# Minibinder substitutions against a DUF2147 domain-containing protein

The target is a bacterial DUF2147 domain-containing protein, or possibly one domain of it. Its site combines a strand open to backbone pairing, a hydrophobic patch and nearby charged residues.

Target sequence: MYKQIFMTLIFSVFFGFISRAQQAAIIGKWKTPDKDIIEFYAEGAVFTARQISAETEKDKGNNNKIIAKELKLTAAKVFEGIVIDPKDNKTYHGRFTVNGADTELNLKVKWGILSFNETWTRVN

Starting minibinder, 64 residues: PSPEYYYNRNRVIYIAEKAFNNPNISLDVDESDFGDDDDYSDEEKDIIALIFYLVGLIKWKKAQ

The two are predicted to dock like this:
Amino acid sequence: MYKQIFMTLIFSVFFGFISRAQQAAIIGKWKTPDKDIIEFYAEGAVFTARQISAETEKDKGNNNKIIAKELKLTAAKVFEGIVIDPKDNKTYHGRFTVNGADTELNLKVKWGILSFNETWTRVN
Amino acid sequence: PSPEYYYNRNRVIYIAEKAFNNPNISLDVDESDFGDDDDYSDEEKDIIALIFYLVGLIKWKKAQ
């Protein structure tokens, strides 16, 4: 397996203080490219995300599963923590970036040399 | 090959298929994470070669 992914994830989790005013940008509901709805909420000093609905009956089995946890503000509108693939429960380091208009959320996940990006749109 | 090799190979193919079919999903190689050839096993090199091939194919499709 890719040794560099494991080392990167360990170092990326360790980080300092967070402004609570910036933390509000990620809160709310977001639609994924697969049309699942993900809700982000505050849980003490960190943020958590949970799938709350899905388009297909197959994917509805993932409703109420935690898909991101231990998210912390690391820069203006940038939140980093653990992303969980509901298919196999494997964890990855994830970086969520809210755009300037608070209408889009970019998820970046690194898997070795490969970068995976998804753009999610805010729902109300 | 190891069970881990088949898992990673199938995962790369799955991710590439999603990126190929969805404009809101992108796949890139991050050159800052690329190490020397001596840092990779033969199995890892095979996966890296697959990654380059699939990323190239996706970029070709999106350029059409």
């Amino acid at each position: 397996m890719y040794k560099q992914i494991f080392m990167t994830l360990i170092f990326s989790v360790f980080f300092g203080f967070i402004s609570r005013a910036q933390q509000a940008a990620i809160i709310g509901k977001w639609k994924t490219p697969d049309k699942d709805i993900i809700e982000f909420y505050a849980e003490g000093a960190v943020f958590t995300a949970r799938q709350i609905s899905a388009e297909t009956e197959k994917d509805k089995g993932n409703n109420n599963k935690i898909i991101a946890k231990e998210l912390k503000l690391t820069a203006a509108k940038v939140f980093e923590g653990i992303v969980i693939d509901p298919k196999d429960n494997k964890t990855y380091h994830g970086r969520f970036t809210v755009n300037g208009a608070d209408t889009e959320l970019n998820l970046k996940v690194k898997w070795g040399i490969l970068s995976f990006n998804e753009t999610w749109t805010r729902v109300n | 090959p190891s069970p881990e090799y088949y898992y990673n190979r199938n995962r790369v193919i799955y991710i590439a298929e999603k990126a190929f079919n969805n404009p809101n999903i992108s796949l890139d190689v991050d050159e800052s994470d690329f190490g020397d050839d001596d840092d990779y096993s033969d199995e890892e090199k095979d996966i890296i070669a697959l990654i380059f091939y699939l990323v190239g194919l996706i970029k070709w499709k999106k350029a059409q």

The binder's strand pairs with target S115 and N117. Its helices, strand and a loop cover target W111, I113, L114 and F116, while helix 1 also reaches target D85 and D88.

All structures and effects on binding described here are computational estimates, not measurements. Each round alters the parent sequence, meaning the best design up to that point.

## Round 1: V to N at position 29, F to I at position 52

Binder V29, in the strand, rests against target I113, which F52 in helix 2 only grazes. Together, the substitutions are a predicted loss for binding. The variant cannot be placed reliably, so its contacts are unknown. A polar amide may suit I113 poorly, but neither substitution is tested alone.

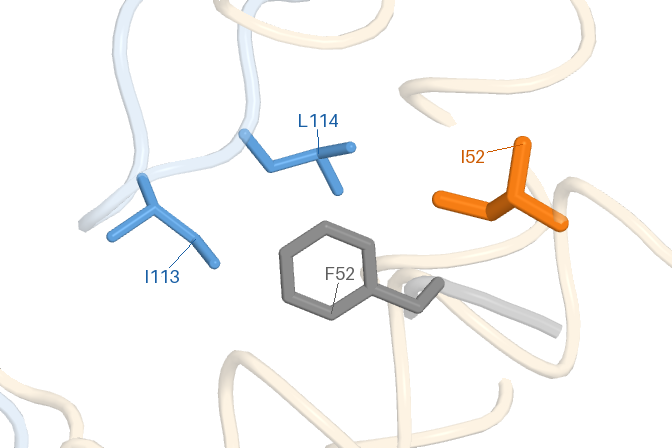
F to I at position 52, overlaid on the parent's pose, with the old side chain gray, the new one orange and target I113 and L114 blue. In every panel, a dashed line is a polar contact in that particular model; the text follows the consensus of the predictions, so the two can differ.

## Round 2: R to K at position 11

In helix 1, binder R11 forms a salt bridge with target D85 and lies against W111. The variant is predicted to bind more strongly and becomes the parent sequence. Lysine keeps both contacts, adding a salt bridge to target D88 and a hydrogen bond to Y92. Its compact charged tip probably fits this polar cluster better than arginine's broad guanidinium.

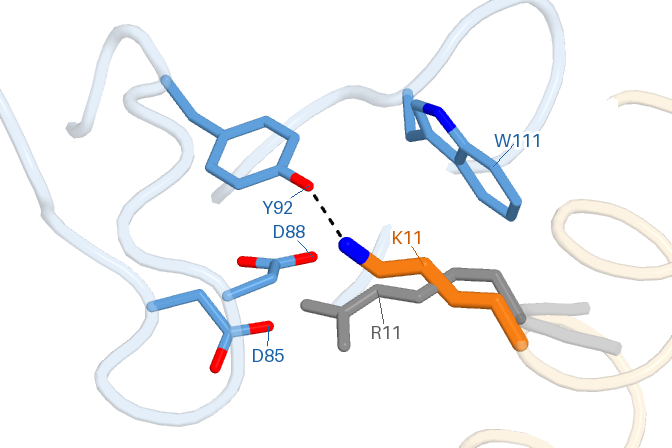
R to K at position 11, with target D85, D88, Y92 and W111.

## Round 3: F to L at position 34

Binder F34, in a loop, leans on target I113. Modelled engagement of the target intensifies, and the substitution is carried forward. L34 still meets I113, and binder F52 now settles against it too. The smaller leucine may let neighboring side chains close in.

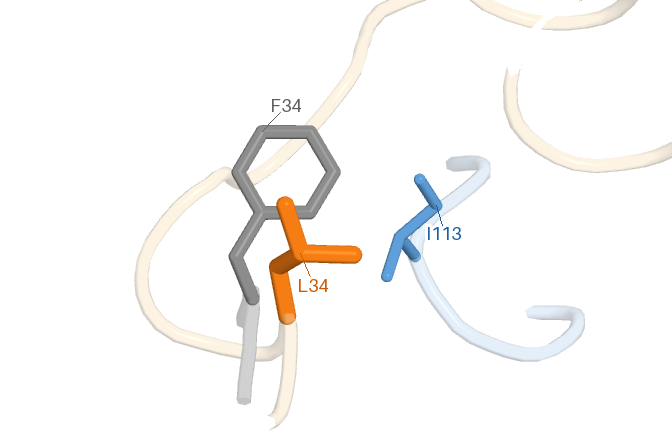
F to L at position 34, with target I113.

## Round 4: K to E at position 11

Binder K11 contacts target D88, Y92 and W111. Once the substitution is made, the binder is expected to grip more loosely than the parent sequence, so K11 stays. Glutamate retains the W111 contact and forms a salt bridge with target K90, but brings negative charge close to D88. That repulsion and the lost Y92 hydrogen bond likely outweigh the new pairing.

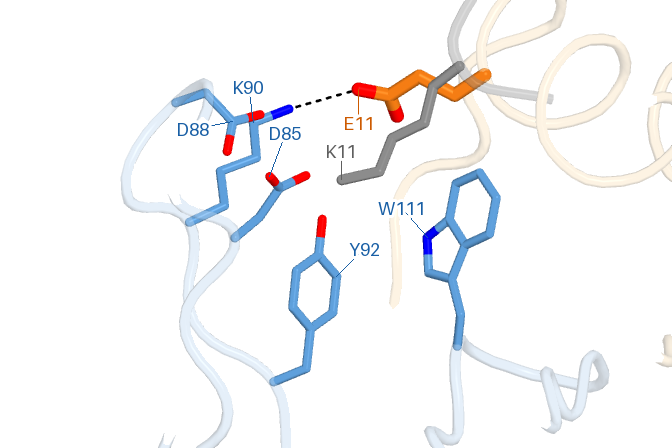
K to E at position 11, with target D85, D88, K90, Y92 and W111.

## Round 5: L to F at position 27, I to F at position 51

Binder L27, in the strand, sits against target L114 and F116, while I51 in helix 2 skims W111, I113 and L114. With both substitutions, the computed verdict for binding is severe impairment. No dependable bound arrangement emerges. The two rings may overcrowd the hydrophobic patch, though their separate effects are unknown.

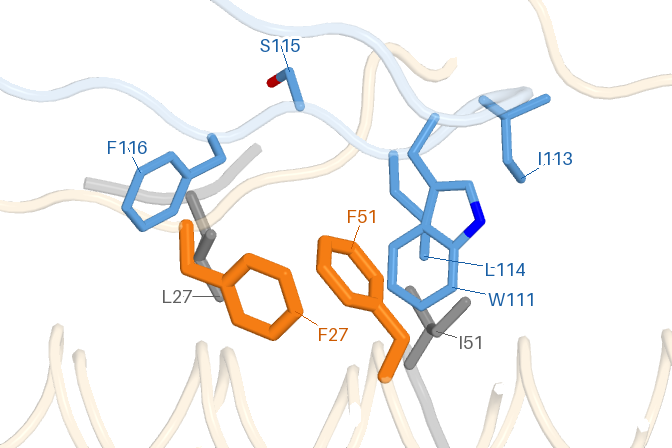
L to F at position 27 and I to F at position 51, with target W111, I113, L114, S115 and F116.

## Round 6: V to W at position 12

Binder V12, in helix 1, touches target W111. With tryptophan, predicted binding ranks far below that of the parent sequence. W12 reaches target L114 as well as W111, but binder N8 loses its hold on W111. The bulky indole probably disturbs how the helix sits, despite the added contact.

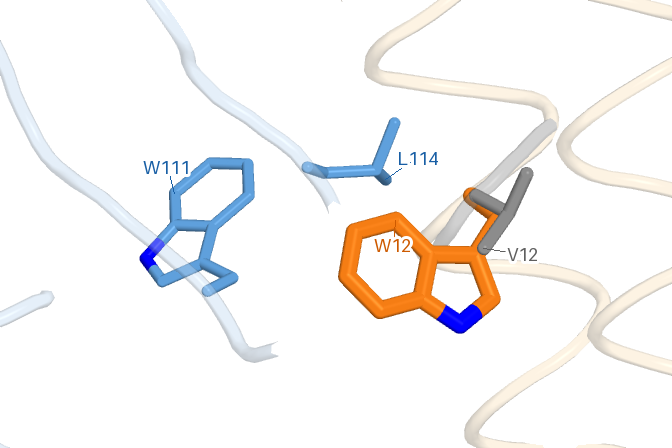
V to W at position 12, with target W111 and L114.

## Round 7: Y to A at position 7

Binder Y7, in helix 1, hydrogen-bonds to target D88 and lies along K90. The substitution is computed to be roughly binding-neutral and is not kept. Alanine makes no lasting target contact, which suggests that the tyrosine's interactions contribute little overall.

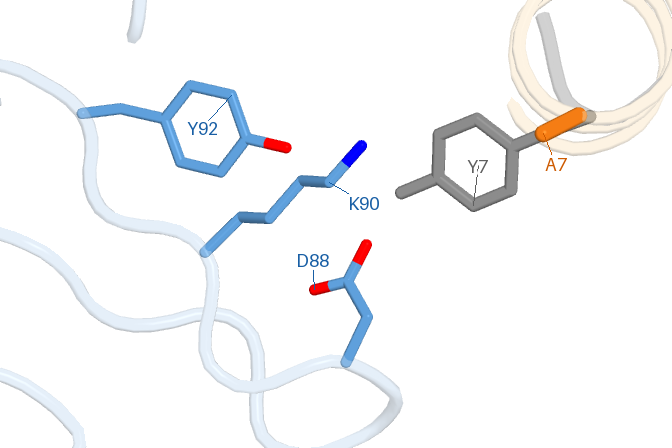
Y to A at position 7, with target D88, K90 and Y92.

## Round 8: Y to K at position 14, V to T at position 29

Binder Y14, in helix 1, brushes target K87, and binder V29 contacts target I113. The variant is predicted to bind far less strongly. Its placement is too uncertain to assign contacts. Lysine could repel K87, and threonine's hydroxyl could be unwelcome beside I113. Either or both may be responsible.

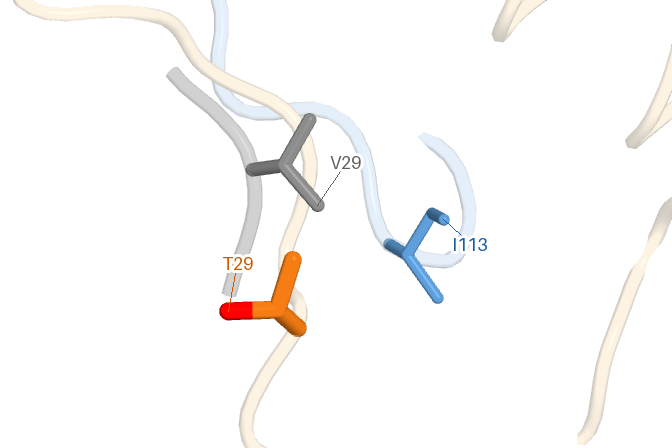
V to T at position 29, overlaid on the parent's pose, with target I113.

## Round 9: I to L at position 51

Binder I51 makes only glancing contact with target W111, I113 and L114. Modelled engagement wanes with this substitution. L51 presses against I113 and L114, but the salt bridge between binder D30 and target K110 disappears. The different branching may shift the binder's loop, costing more than the closer packing returns.

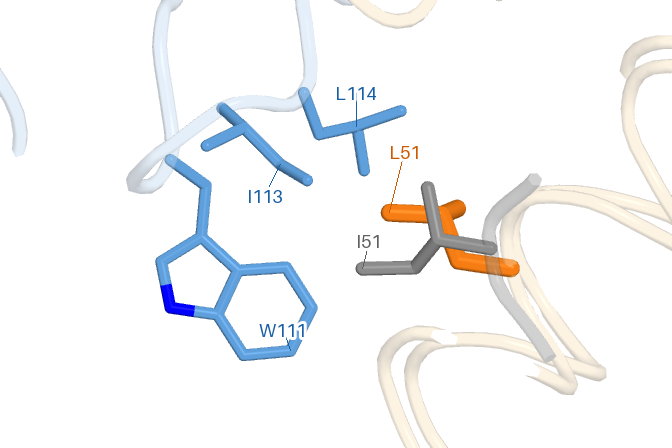
I to L at position 51, with target W111, I113 and L114.

## Round 10: D to T at position 28

Binder D28, in the strand, shares a backbone hydrogen bond with target S115. Once threonine is in place, the expected grip is about as tight as before, and the parent sequence stands. T28 makes the same bond, which probably explains the tolerance, since that bond involves no side-chain atoms.

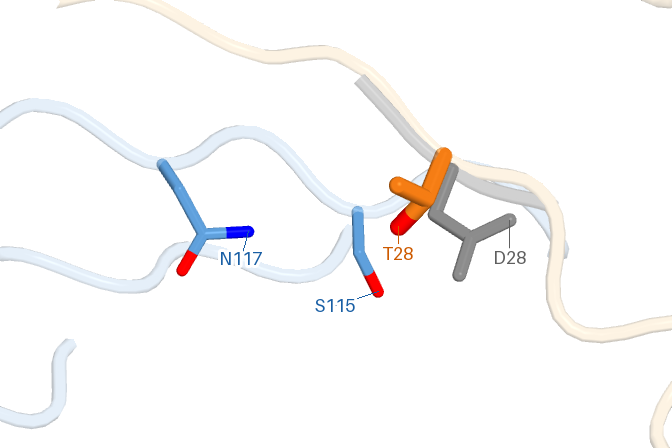
D to T at position 28, with target S115 and N117.

## Round 11: S to D at position 26

Binder S26, also in the strand, pairs backbone to backbone with target N117. If aspartate is introduced, the computed verdict is essentially no change, so serine stays. D26 preserves the pairing, and its added charge appears to matter little.

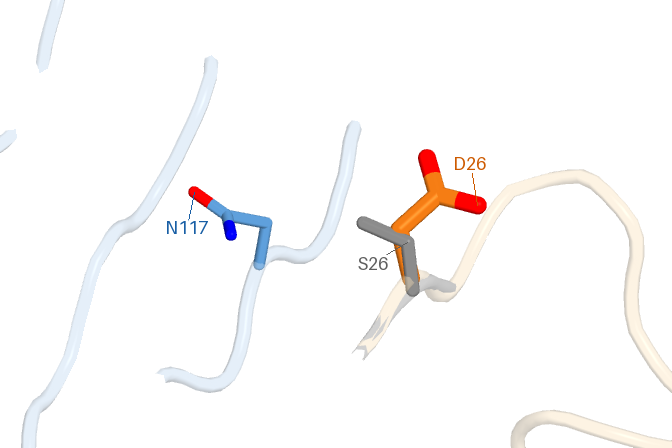
S to D at position 26, with target N117.

## Round 12: D to E at position 28

Binder D28 meets target S115 through the main chain. With glutamate, predicted binding ranks alongside that of the parent sequence, which is retained. The backbone bond survives the longer side chain, again suggesting that strand pairing is what counts here.

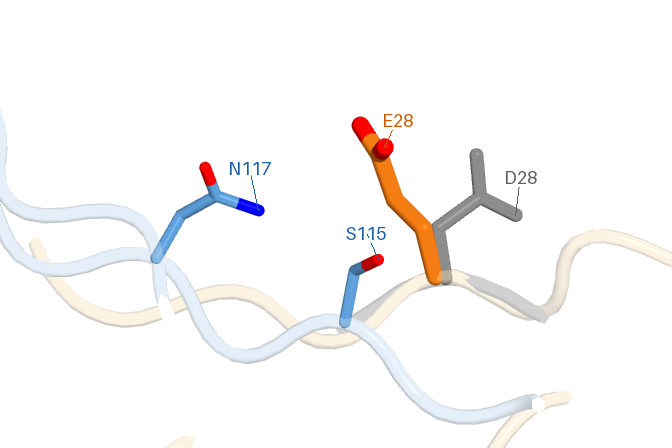
D to E at position 28, with target S115 and N117.

## Round 13: Y to H at position 7

Binder Y7 contacts target D88 and K90. The substitution is about neutral for predicted binding and is not adopted. Histidine hydrogen-bonds to D88 and rests on it instead of K90. As alanine fares similarly, this position seems to bear little load.

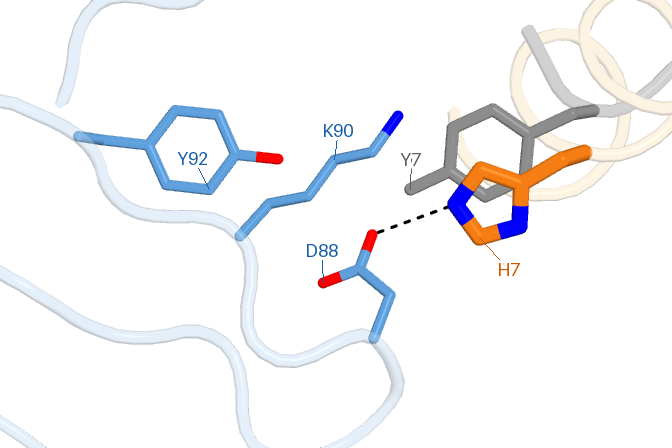
Y to H at position 7, with target D88, K90 and Y92.

## Round 14: I to L at position 25, S to E at position 26

In the strand, binder I25 nestles among target P33, F116 and E118, while binder S26 pairs with target N117. The variant is predicted to bind less strongly. E26 keeps the backbone bond, but L25 retains only the F116 contact. Reduced packing is a plausible cause, although an effect of the glutamate cannot be excluded.

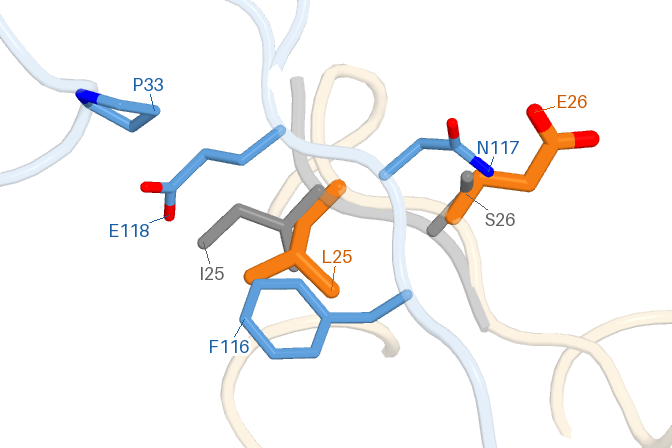
I to L at position 25 and S to E at position 26, with target P33, F116, N117 and E118.

## Round 15: N to K at position 8, S to N at position 26

Binder N8, in helix 1, touches target W111, and binder S26 bonds to the backbone of target N117. Computed engagement intensifies, and both substitutions enter the parent sequence. K8 and N26 keep those contacts, and binder I15 gains one with target L114. Lysine's long, positively charged side chain may suit the tryptophan ring, but the gain can only be assigned to the pair.

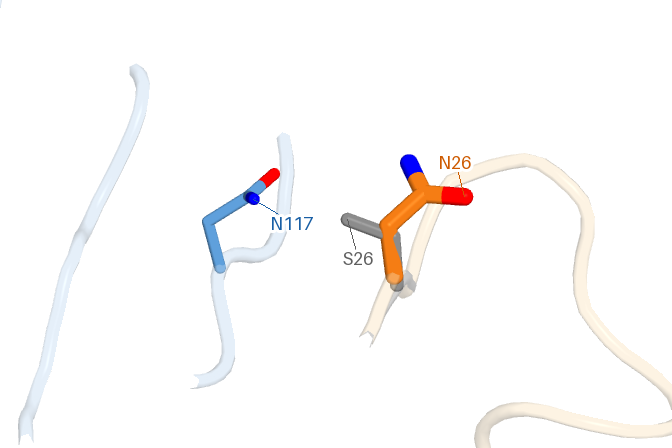
S to N at position 26, with target N117.

## Round 16: K to L at position 8

Binder K8 lies against target W111. Once leucine replaces it, the binder is expected to hold on more loosely, so lysine stays. L8 still touches W111, while binder I15 switches from target L114 to W111. The branched side chain may reseat the helix, or a favorable attraction between charge and ring may be lost.

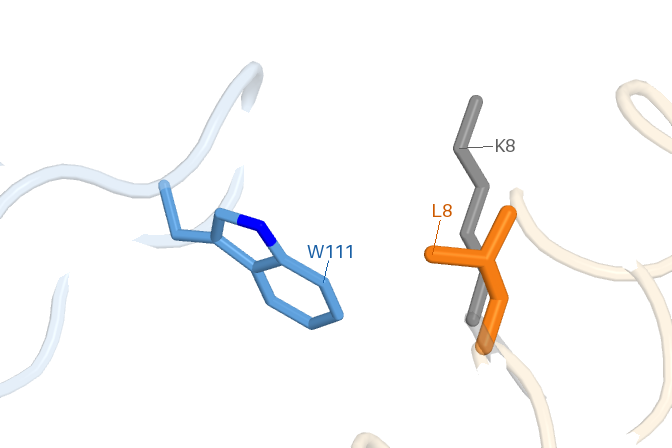
K to L at position 8, with target W111.

## Round 17: I to T at position 25, N to S at position 26

Binder I25 contacts target P33 and E118, and binder N26 pairs with target N117. With both substitutions, the predicted verdict is little change, and neither is kept. S26 maintains the pairing, while T25 touches target F116 and E118 and hydrogen-bonds to the latter. Binder K18 gains a salt bridge to E118, and binder Y7 and N22 settle against target D88 and P33, respectively. However, binder I51 loses contact with target L114, as does binder F52 with target I113. These shifts may cancel out.

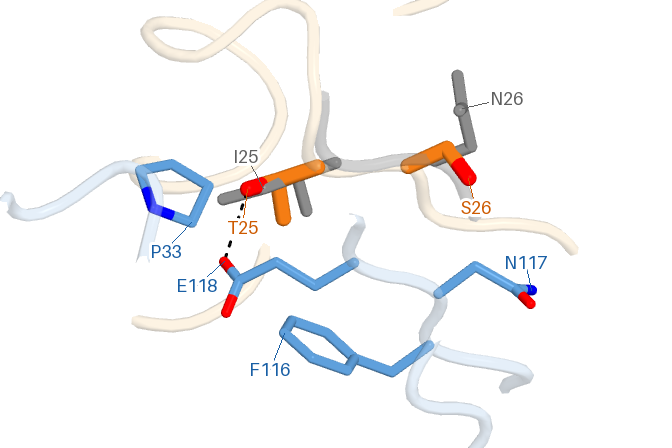
I to T at position 25 and N to S at position 26, with target P33, F116, N117 and E118.

## The substitutions carried forward

The best design combines N to K at position 8, R to K at position 11, S to N at position 26 and F to L at position 34. Its predicted binding is far better than that of the starting design, and its interface is modelled with confidence.

Final sequence: PSPEYYYKRNKVIYIAEKAFNNPNINLDVDESDLGDDDDYSDEEKDIIALIFYLVGLIKWKKAQ

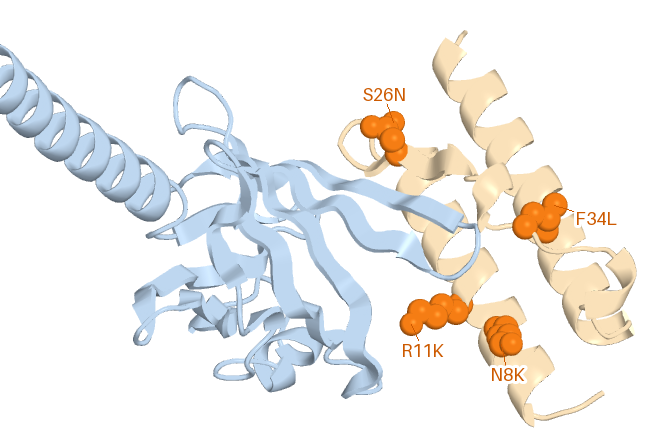
The whole final complex, with the target pale blue, the binder pale orange and side chains that differ from the start as orange spheres.

## What this target wants from a binder

The predictions favor a paired strand flanked by moderately sized hydrophobic side chains: binder V12 against target W111, L27 against target L114 and F116, and V29, L34 and I51 around target I113. In helix 1, they favor lysine at position 11, facing target D85, D88 and Y92, and lysine over leucine at position 8.

Binder positions 26 and 28 pair through the backbone and accept several polar side chains, and position 7 is also permissive. Position 25 may prefer a beta-branched residue, though it is only varied together with position 26.

The predictions argue against negative charge at position 11, tryptophan at 12 and leucine at 51. On the less certain evidence of paired substitutions, they also discourage polar residues at 29 and aromatic rings at 27 and 51.